Biochemist: The surface our nanobody covers on its target, a DUF551 domain-containing protein, spans several strands and neighbouring loops, with aspartates set among hydrophobic side chains.

The target sequence is MSKYDWSKVSEEANYVATDKDMVQVEFTEKPIICLNSGMWIDGTINGYHDYTHNDKLSDFKGDWKDSLEERPK

The starting nanobody is QWQLVESGGGLVQAGGSLRLSCTASGRISSLLRMGWYRQTAGNEREWVAFIGFDGSSDYADSVKGRFTISRDNAKNTVYLQMNSLKPEDTAVYYCARLRRTGRGYLRADYWGQGTPVTVSS

How do they meet?

Structural biologist: All structures and binding outcomes here are predictions, with no measurements behind them. Numbering each chain sequentially, binder Arg33 in CDR1 forms salt bridges with target Asp19 and Asp21. CDR2 sits against that same Asp21, while CDR3 covers target Met39.

Biochemist: Take binder mutations F53Y and T101S. Phe53 in CDR2 contacts target Asp21, Met22 and Leu57, and Thr101 in CDR3 grazes target Tyr48. How would you characterise the effect?

Structural biologist: Neutral: predicted binding is about the same, so we keep the starting design. Tyr53 retains a backbone hydrogen bond to target Asp21 and packing against Met22 and Leu57. Ser101 only brushes target His49 and Tyr51, apparently adding little.

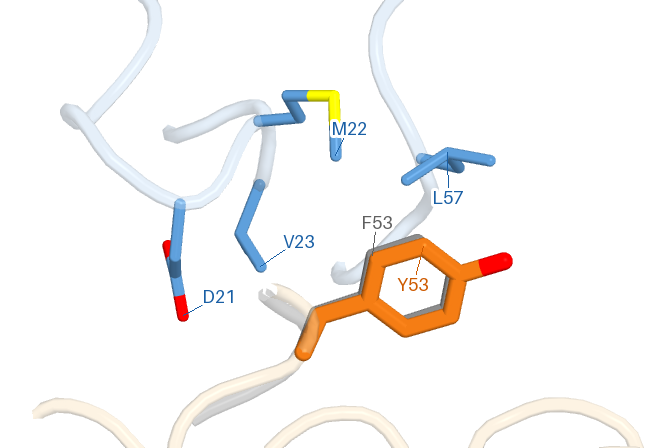
F53Y beside target Asp21, Met22, Val23 and Leu57, with the old side chain gray, the new one orange and target residues blue. Throughout, dashed lines are the polar contacts of just the one model drawn; a bond that most other predictions lack is treated as absent in the text.

Biochemist: From those same starting contacts, what's the likely effect of F53Y with T101N?

Structural biologist: A predicted gain, making this the best design so far. Binder Asn101 and Arg107 both settle against target Tyr51. The previous mutant also had Tyr53, so the difference points to asparagine, whose longer side chain may reach this loop better than serine.

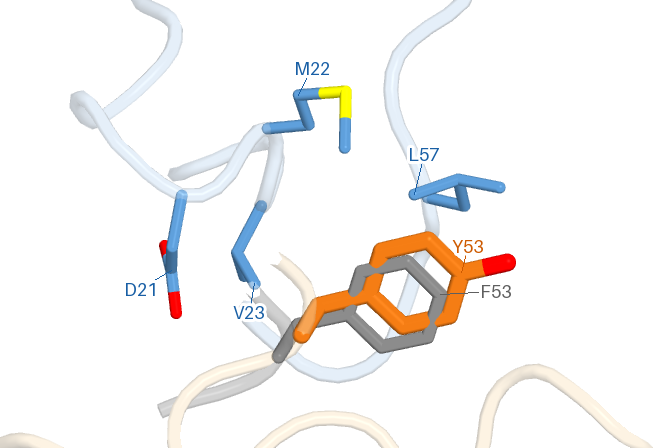
F53Y among target Asp21, Met22, Val23 and Leu57.

Biochemist: Binder Leu32 touches target Val23 and the Asp55 to Leu57 stretch, while binder Arg100 pairs with target Asp19 and lies across Val25 and Met39. Do L32Q and R100W tighten or loosen the modelled complex?

Structural biologist: They loosen it greatly, and no reliable binding arrangement emerges. Making a hydrophobic contact polar and removing a salt bridge could both hurt, but I can't apportion the loss.

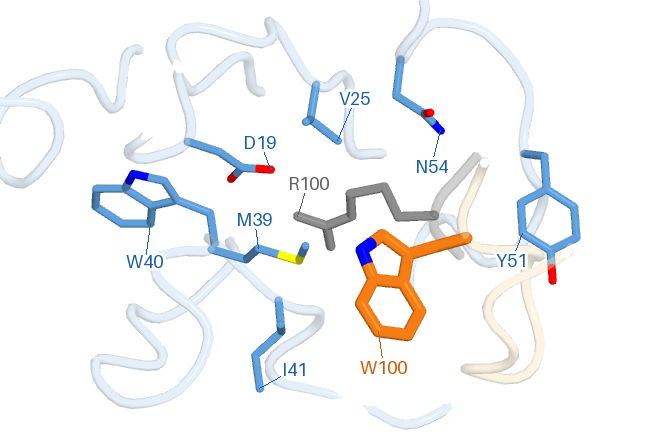
R100W overlaid on the earlier design's pose, near target Asp19, Val25, Met39 and Trp40.

Biochemist: Is binding lost with G52R and Y53L? Binder Gly52 just reaches target Asp21, and Tyr53 rests on target Met22 and Leu57.

Structural biologist: Yes, predicted binding declines sharply. Arg52 contacts target Asp21 without forming a salt bridge, and Leu53 exchanges target Met22 for Val23. Losing the aromatic ring may matter, or arginine may fit poorly.

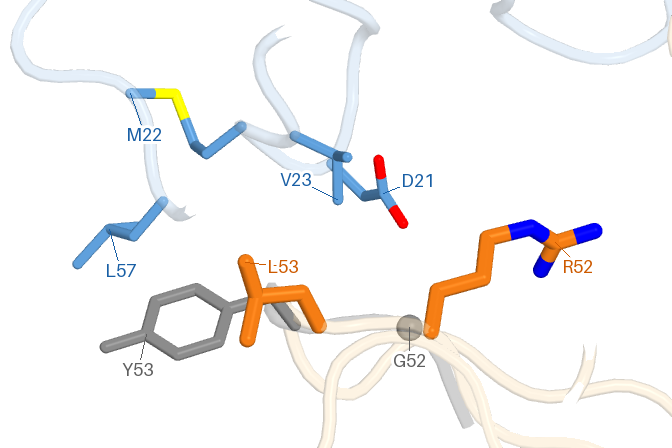
G52R and Y53L beside target Asp21, Met22, Val23 and Leu57.

Biochemist: How would you characterise G52L alone, replacing that glycine at the edge of target Asp21?

Structural biologist: Favourable: predicted binding improves, and we carry it forward. Leu52 lies against target Asp21 and Met39, plausibly filling space that glycine leaves empty. A close approach between the negative charges of binder Asp54 and target Asp21 also disappears.

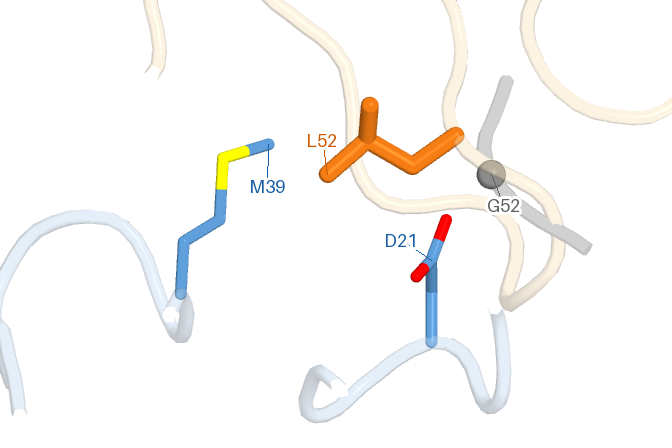
G52L with target Asp21 and Met39.

Biochemist: What's the likely effect of R33P with L52F? Arg33 bridges target Asp19 and Asp21, and Leu52 has the contacts you just described.

Structural biologist: A large predicted loss, with no dependable placement of the nanobody. Proline cannot form those salt bridges and constrains the backbone, though the bulkier phenylalanine may contribute too.

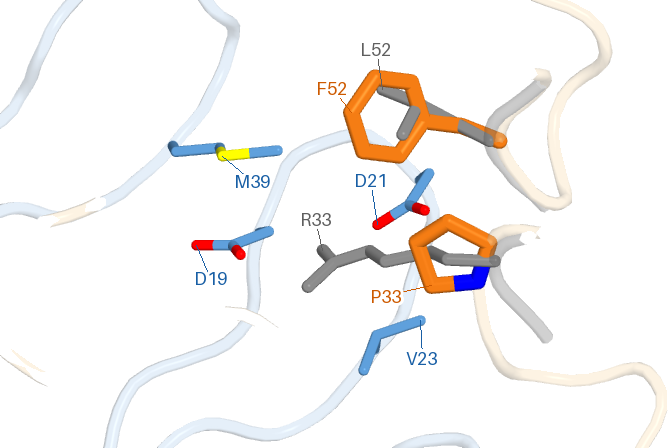
R33P and L52F overlaid on the earlier design's pose, with target Asp19, Asp21, Val23 and Met39.

Biochemist: Binder Leu32 now lies along target Asp55, Lys56 and Leu57, and Asn101 skims target His49 and Tyr51. Do L32Y and N101S tighten or loosen things?

Structural biologist: They loosen the modelled complex considerably. Tyr32 adds target Val23, but Ser101 has no steady partner, and binder Gly102 loses its backbone hydrogen bond with target Asp42. Either mutation might shift how CDR3 sits.

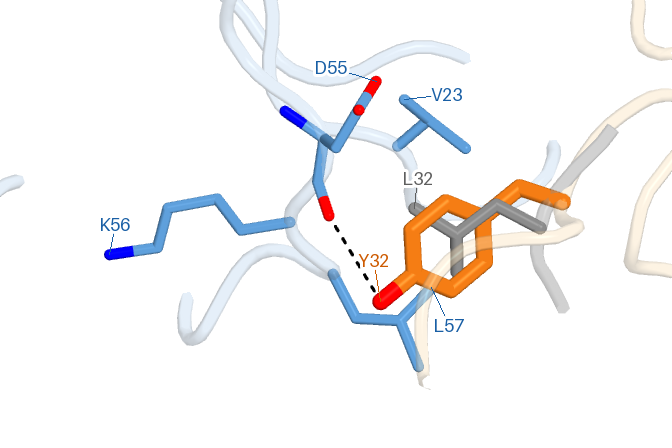
L32Y against target Val23, Asp55, Lys56 and Leu57.

Biochemist: Is binding lost with R99Y and R103S in CDR3? Arg99 pairs with target Asp55 and hydrogen-bonds to the target backbone at Thr52, while Arg103 touches target Ile45.

Structural biologist: Yes, the predicted decline is large. Tyr99 rests against target Asp50 instead, and Ser103 scarcely reaches target Ile41. Removing two positive charges, one in a salt bridge, probably suits this acidic surface poorly.

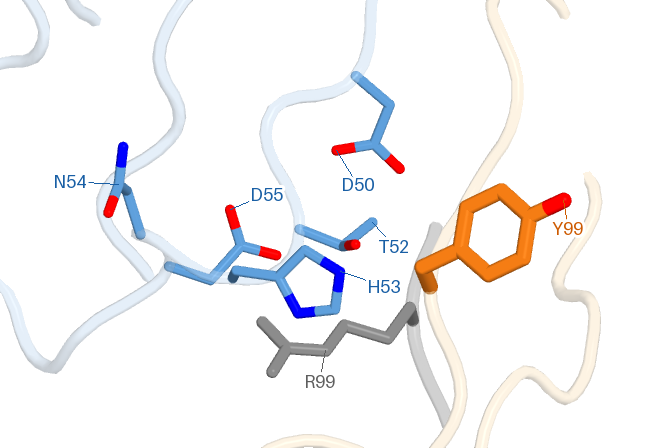
R99Y near target Asp50, Thr52 and Asp55.

Biochemist: Characterise I28T with S30I. Neither original CDR1 residue has a steady target contact.

Structural biologist: Favourable: computed binding improves, and both join the best design so far. Thr28 still has no consistent partner, and Ile30 only grazes target Leu57. Those contacts don't really explain the gain.

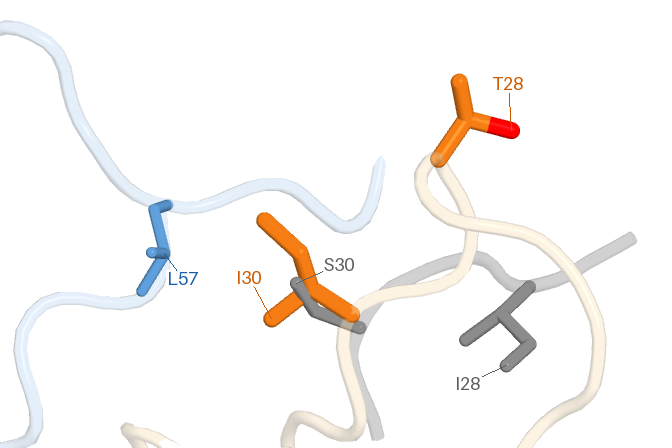
I28T and S30I with target Leu57.

Biochemist: What should we expect from M34A with R100Q? Binder Met34 makes no lasting target contact, while Arg100 pairs with target Asp19 and hydrogen-bonds to the target backbone at Trp40.

Structural biologist: No real change in predicted binding, so neither is kept. Gln100 gives up the salt bridge but retains the Trp40 bond and adds one to target Tyr51. Binder Arg97 also pairs with target Asp55, so the new interactions may compensate.

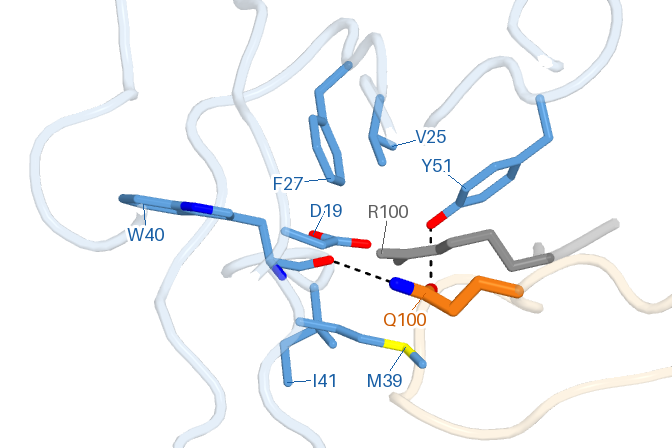
R100Q among target Asp19, Met39, Trp40 and Tyr51.

Biochemist: Binder Tyr53 and Asp54 both touch target Asp21, and the tyrosine also covers Met22 and Leu57. Is the complex tighter or looser with Y53W and D54R?

Structural biologist: Much looser in the model. Trp53 keeps only target Leu57, losing the backbone bond to Asp21. Arg54 touches target Asp21 and Met22 without a salt bridge. Two larger side chains may unseat CDR2 despite the attractive charge.

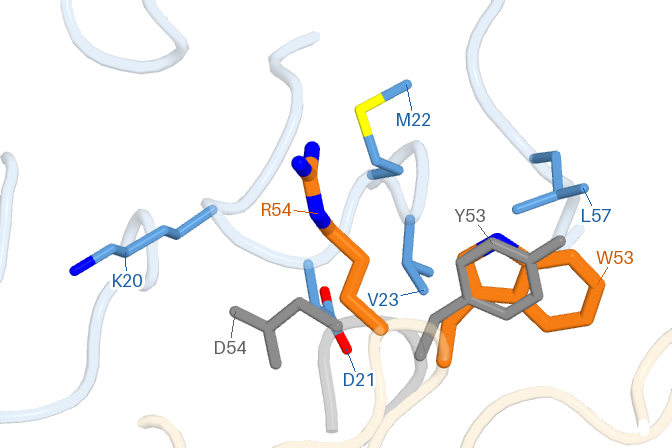
Y53W and D54R near target Asp21, Met22 and Leu57.

Biochemist: Is binding lost with R100L alone, replacing the arginine that contacts target Asp19, Val25, Met39 and Trp40?

Structural biologist: Yes, predicted binding declines. Leucine keeps only the Met39 contact. Compared with glutamine, it also lacks the hydrogen bond to target Trp40, suggesting that this position benefits from a side chain able to donate one.

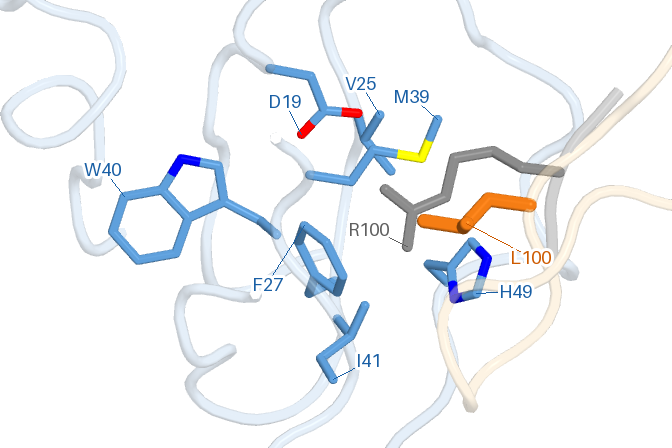
R100L with target Asp19, Val25, Met39 and Trp40.

Biochemist: How would you describe L32F with L52V? Leu32 lines target Asp55 to Leu57, and Leu52 spans target Asp21 and Met39.

Structural biologist: Strongly unfavourable for predicted binding. Phe32 adds target Val23, but Val52 no longer reaches target Met39, and binder Arg99 loses its salt bridge with target Asp55. Valine may be too short, and both mutants with a ring at 32 fare badly, though neither isolates it.

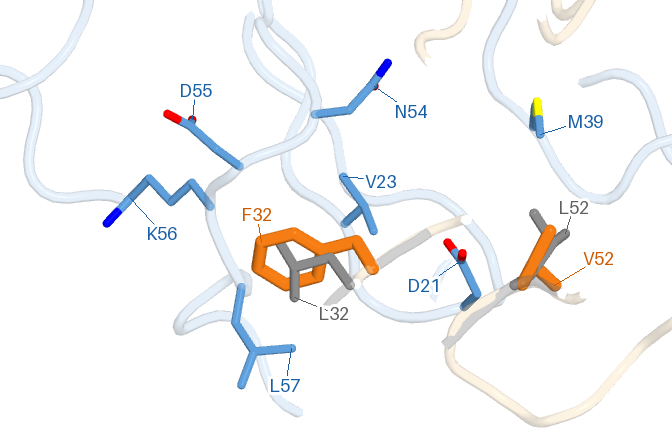
L32F and L52V with target Asp21, Val23, Met39, Asp55 and Leu57.

Biochemist: What's the likely effect of R103I? That binder arginine currently leans on target Tyr48.

Structural biologist: No real change is predicted, so arginine stays. Ile103 contacts target Gly43 and makes a backbone hydrogen bond with target Thr44. The charge here seems dispensable, hinting that Arg99 matters more in the earlier double mutant.

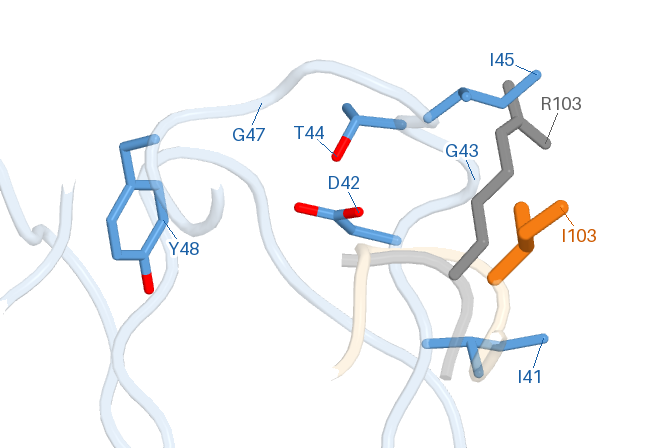
R103I beside target Gly43, Thr44 and Tyr48.

Biochemist: Do D54N and N101E tighten or loosen the complex? Asp54 touches target Asp21, and in the best design so far Asn101 hydrogen-bonds to target Tyr48.

Structural biologist: They loosen it in the model. Asn54 still touches target Asp21, but Glu101 finds no stable contact, and the bond between binder Gly102 and target Asp42 disappears. A negative charge in CDR3 may be unwelcome on this acidic surface.

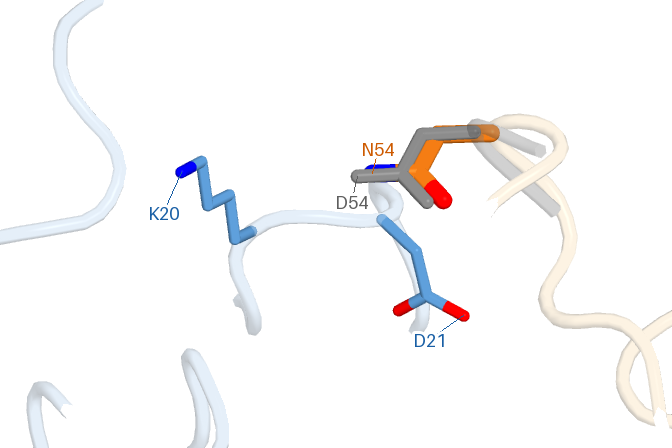
D54N beside target Lys20 and Asp21.

Biochemist: Is binding lost with Y53N and N101L? The tyrosine covers target Asp21, Met22 and Leu57, and the asparagine engages target Tyr48.

Structural biologist: Yes, predicted binding falls steeply. Asn53 adds a hydrogen bond to the backbone of target Asp21 but abandons Met22 and Leu57, while Leu101 merely brushes target Asp50. The extra bond apparently cannot repay the losses at both sites.

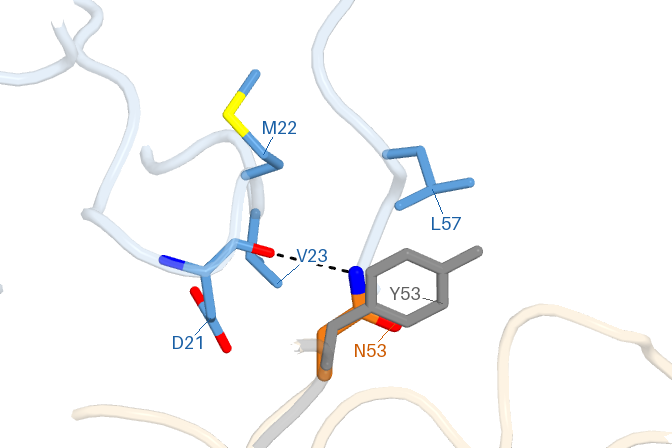
Y53N among target Asp21, Met22, Val23 and Leu57.

Biochemist: Characterise R33H alone. Besides bridging target Asp19 and Asp21, the arginine rests on target Val23.

Structural biologist: Very unfavourable: predicted binding suffers badly, and the nanobody's position becomes uncertain. Histidine is shorter and mostly uncharged at neutral pH, so it probably cannot hold both carboxylates.

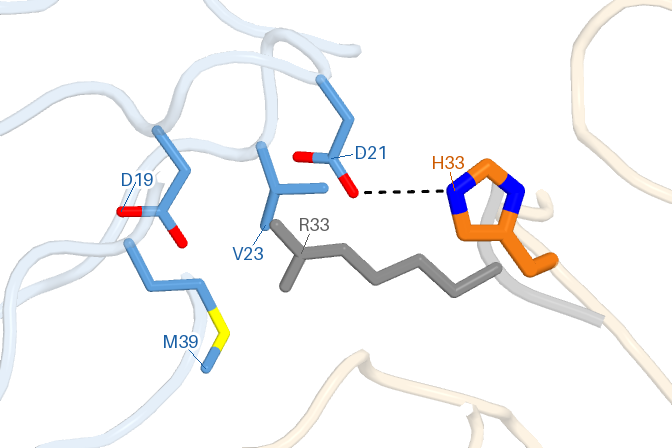
R33H with target Asp19, Asp21, Val23 and Met39.

Biochemist: What's likely with L98R, where the CDR3 leucine only just meets target Asp55?

Structural biologist: Essentially unchanged predicted binding, so it isn't adopted. Arg98 makes no persistent target contact. A positive charge without a partner seems to offer little.

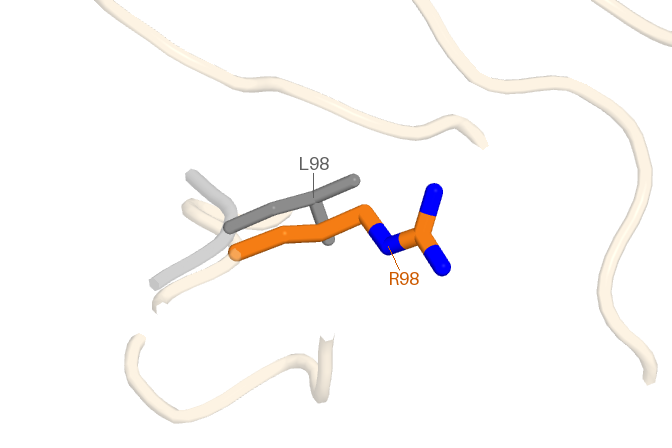
L98R, with no target residue close enough to be drawn.

Biochemist: Do I30V and R33K tighten or loosen the complex? Ile30 grazes target Leu57, and Arg33 holds the target's Asp19 and Asp21.

Structural biologist: They loosen the modelled complex. Val30 keeps the light contact, but Lys33 pairs only with target Asp21. Lysine preserves the charge, yet probably cannot span both aspartates as arginine's broad guanidinium group does.

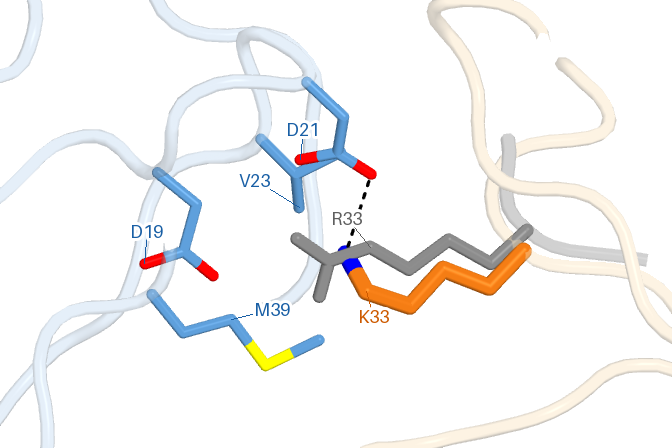
R33K near target Asp19, Asp21, Val23 and Met39.

Biochemist: Which design comes out best overall?

Structural biologist: The one carrying I28T, S30I, G52L, F53Y and T101N. Its predicted binding is far better than the starting design's, with moderate confidence in the interface.

Its sequence is QWQLVESGGGLVQAGGSLRLSCTASGRTSILLRMGWYRQTAGNEREWVAFILYDGSSDYADSVKGRFTISRDNAKNTVYLQMNSLKPEDTAVYYCARLRRNGRGYLRADYWGQGTPVTVSS

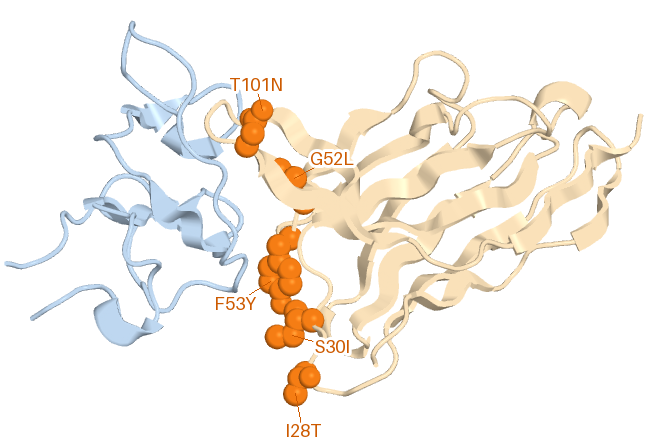
The final complex, with the target pale blue, the binder pale orange and side chains that differ from the start as orange spheres.

Biochemist: So what does this target want from a binder?

Structural biologist: The predictions favour well-placed positive charges, above all binder Arg33 against target Asp19 and Asp21, and probably binder Arg99 against target Asp55. Binder position 100 appears to need a hydrogen-bond donor for the backbone of target Trp40. In CDR2, they favour leucine at 52, reaching target Met39, and tyrosine or phenylalanine at 53, covering target Met22 and Leu57. Binder Leu32 and Asn101 suit the target's loops best among the residues tried.

They argue against replacing Arg33 or putting leucine at 100. Paired mutations also warn, less decisively, against rings or glutamine at 32, glutamate at 101, and very bulky residues crowding CDR2.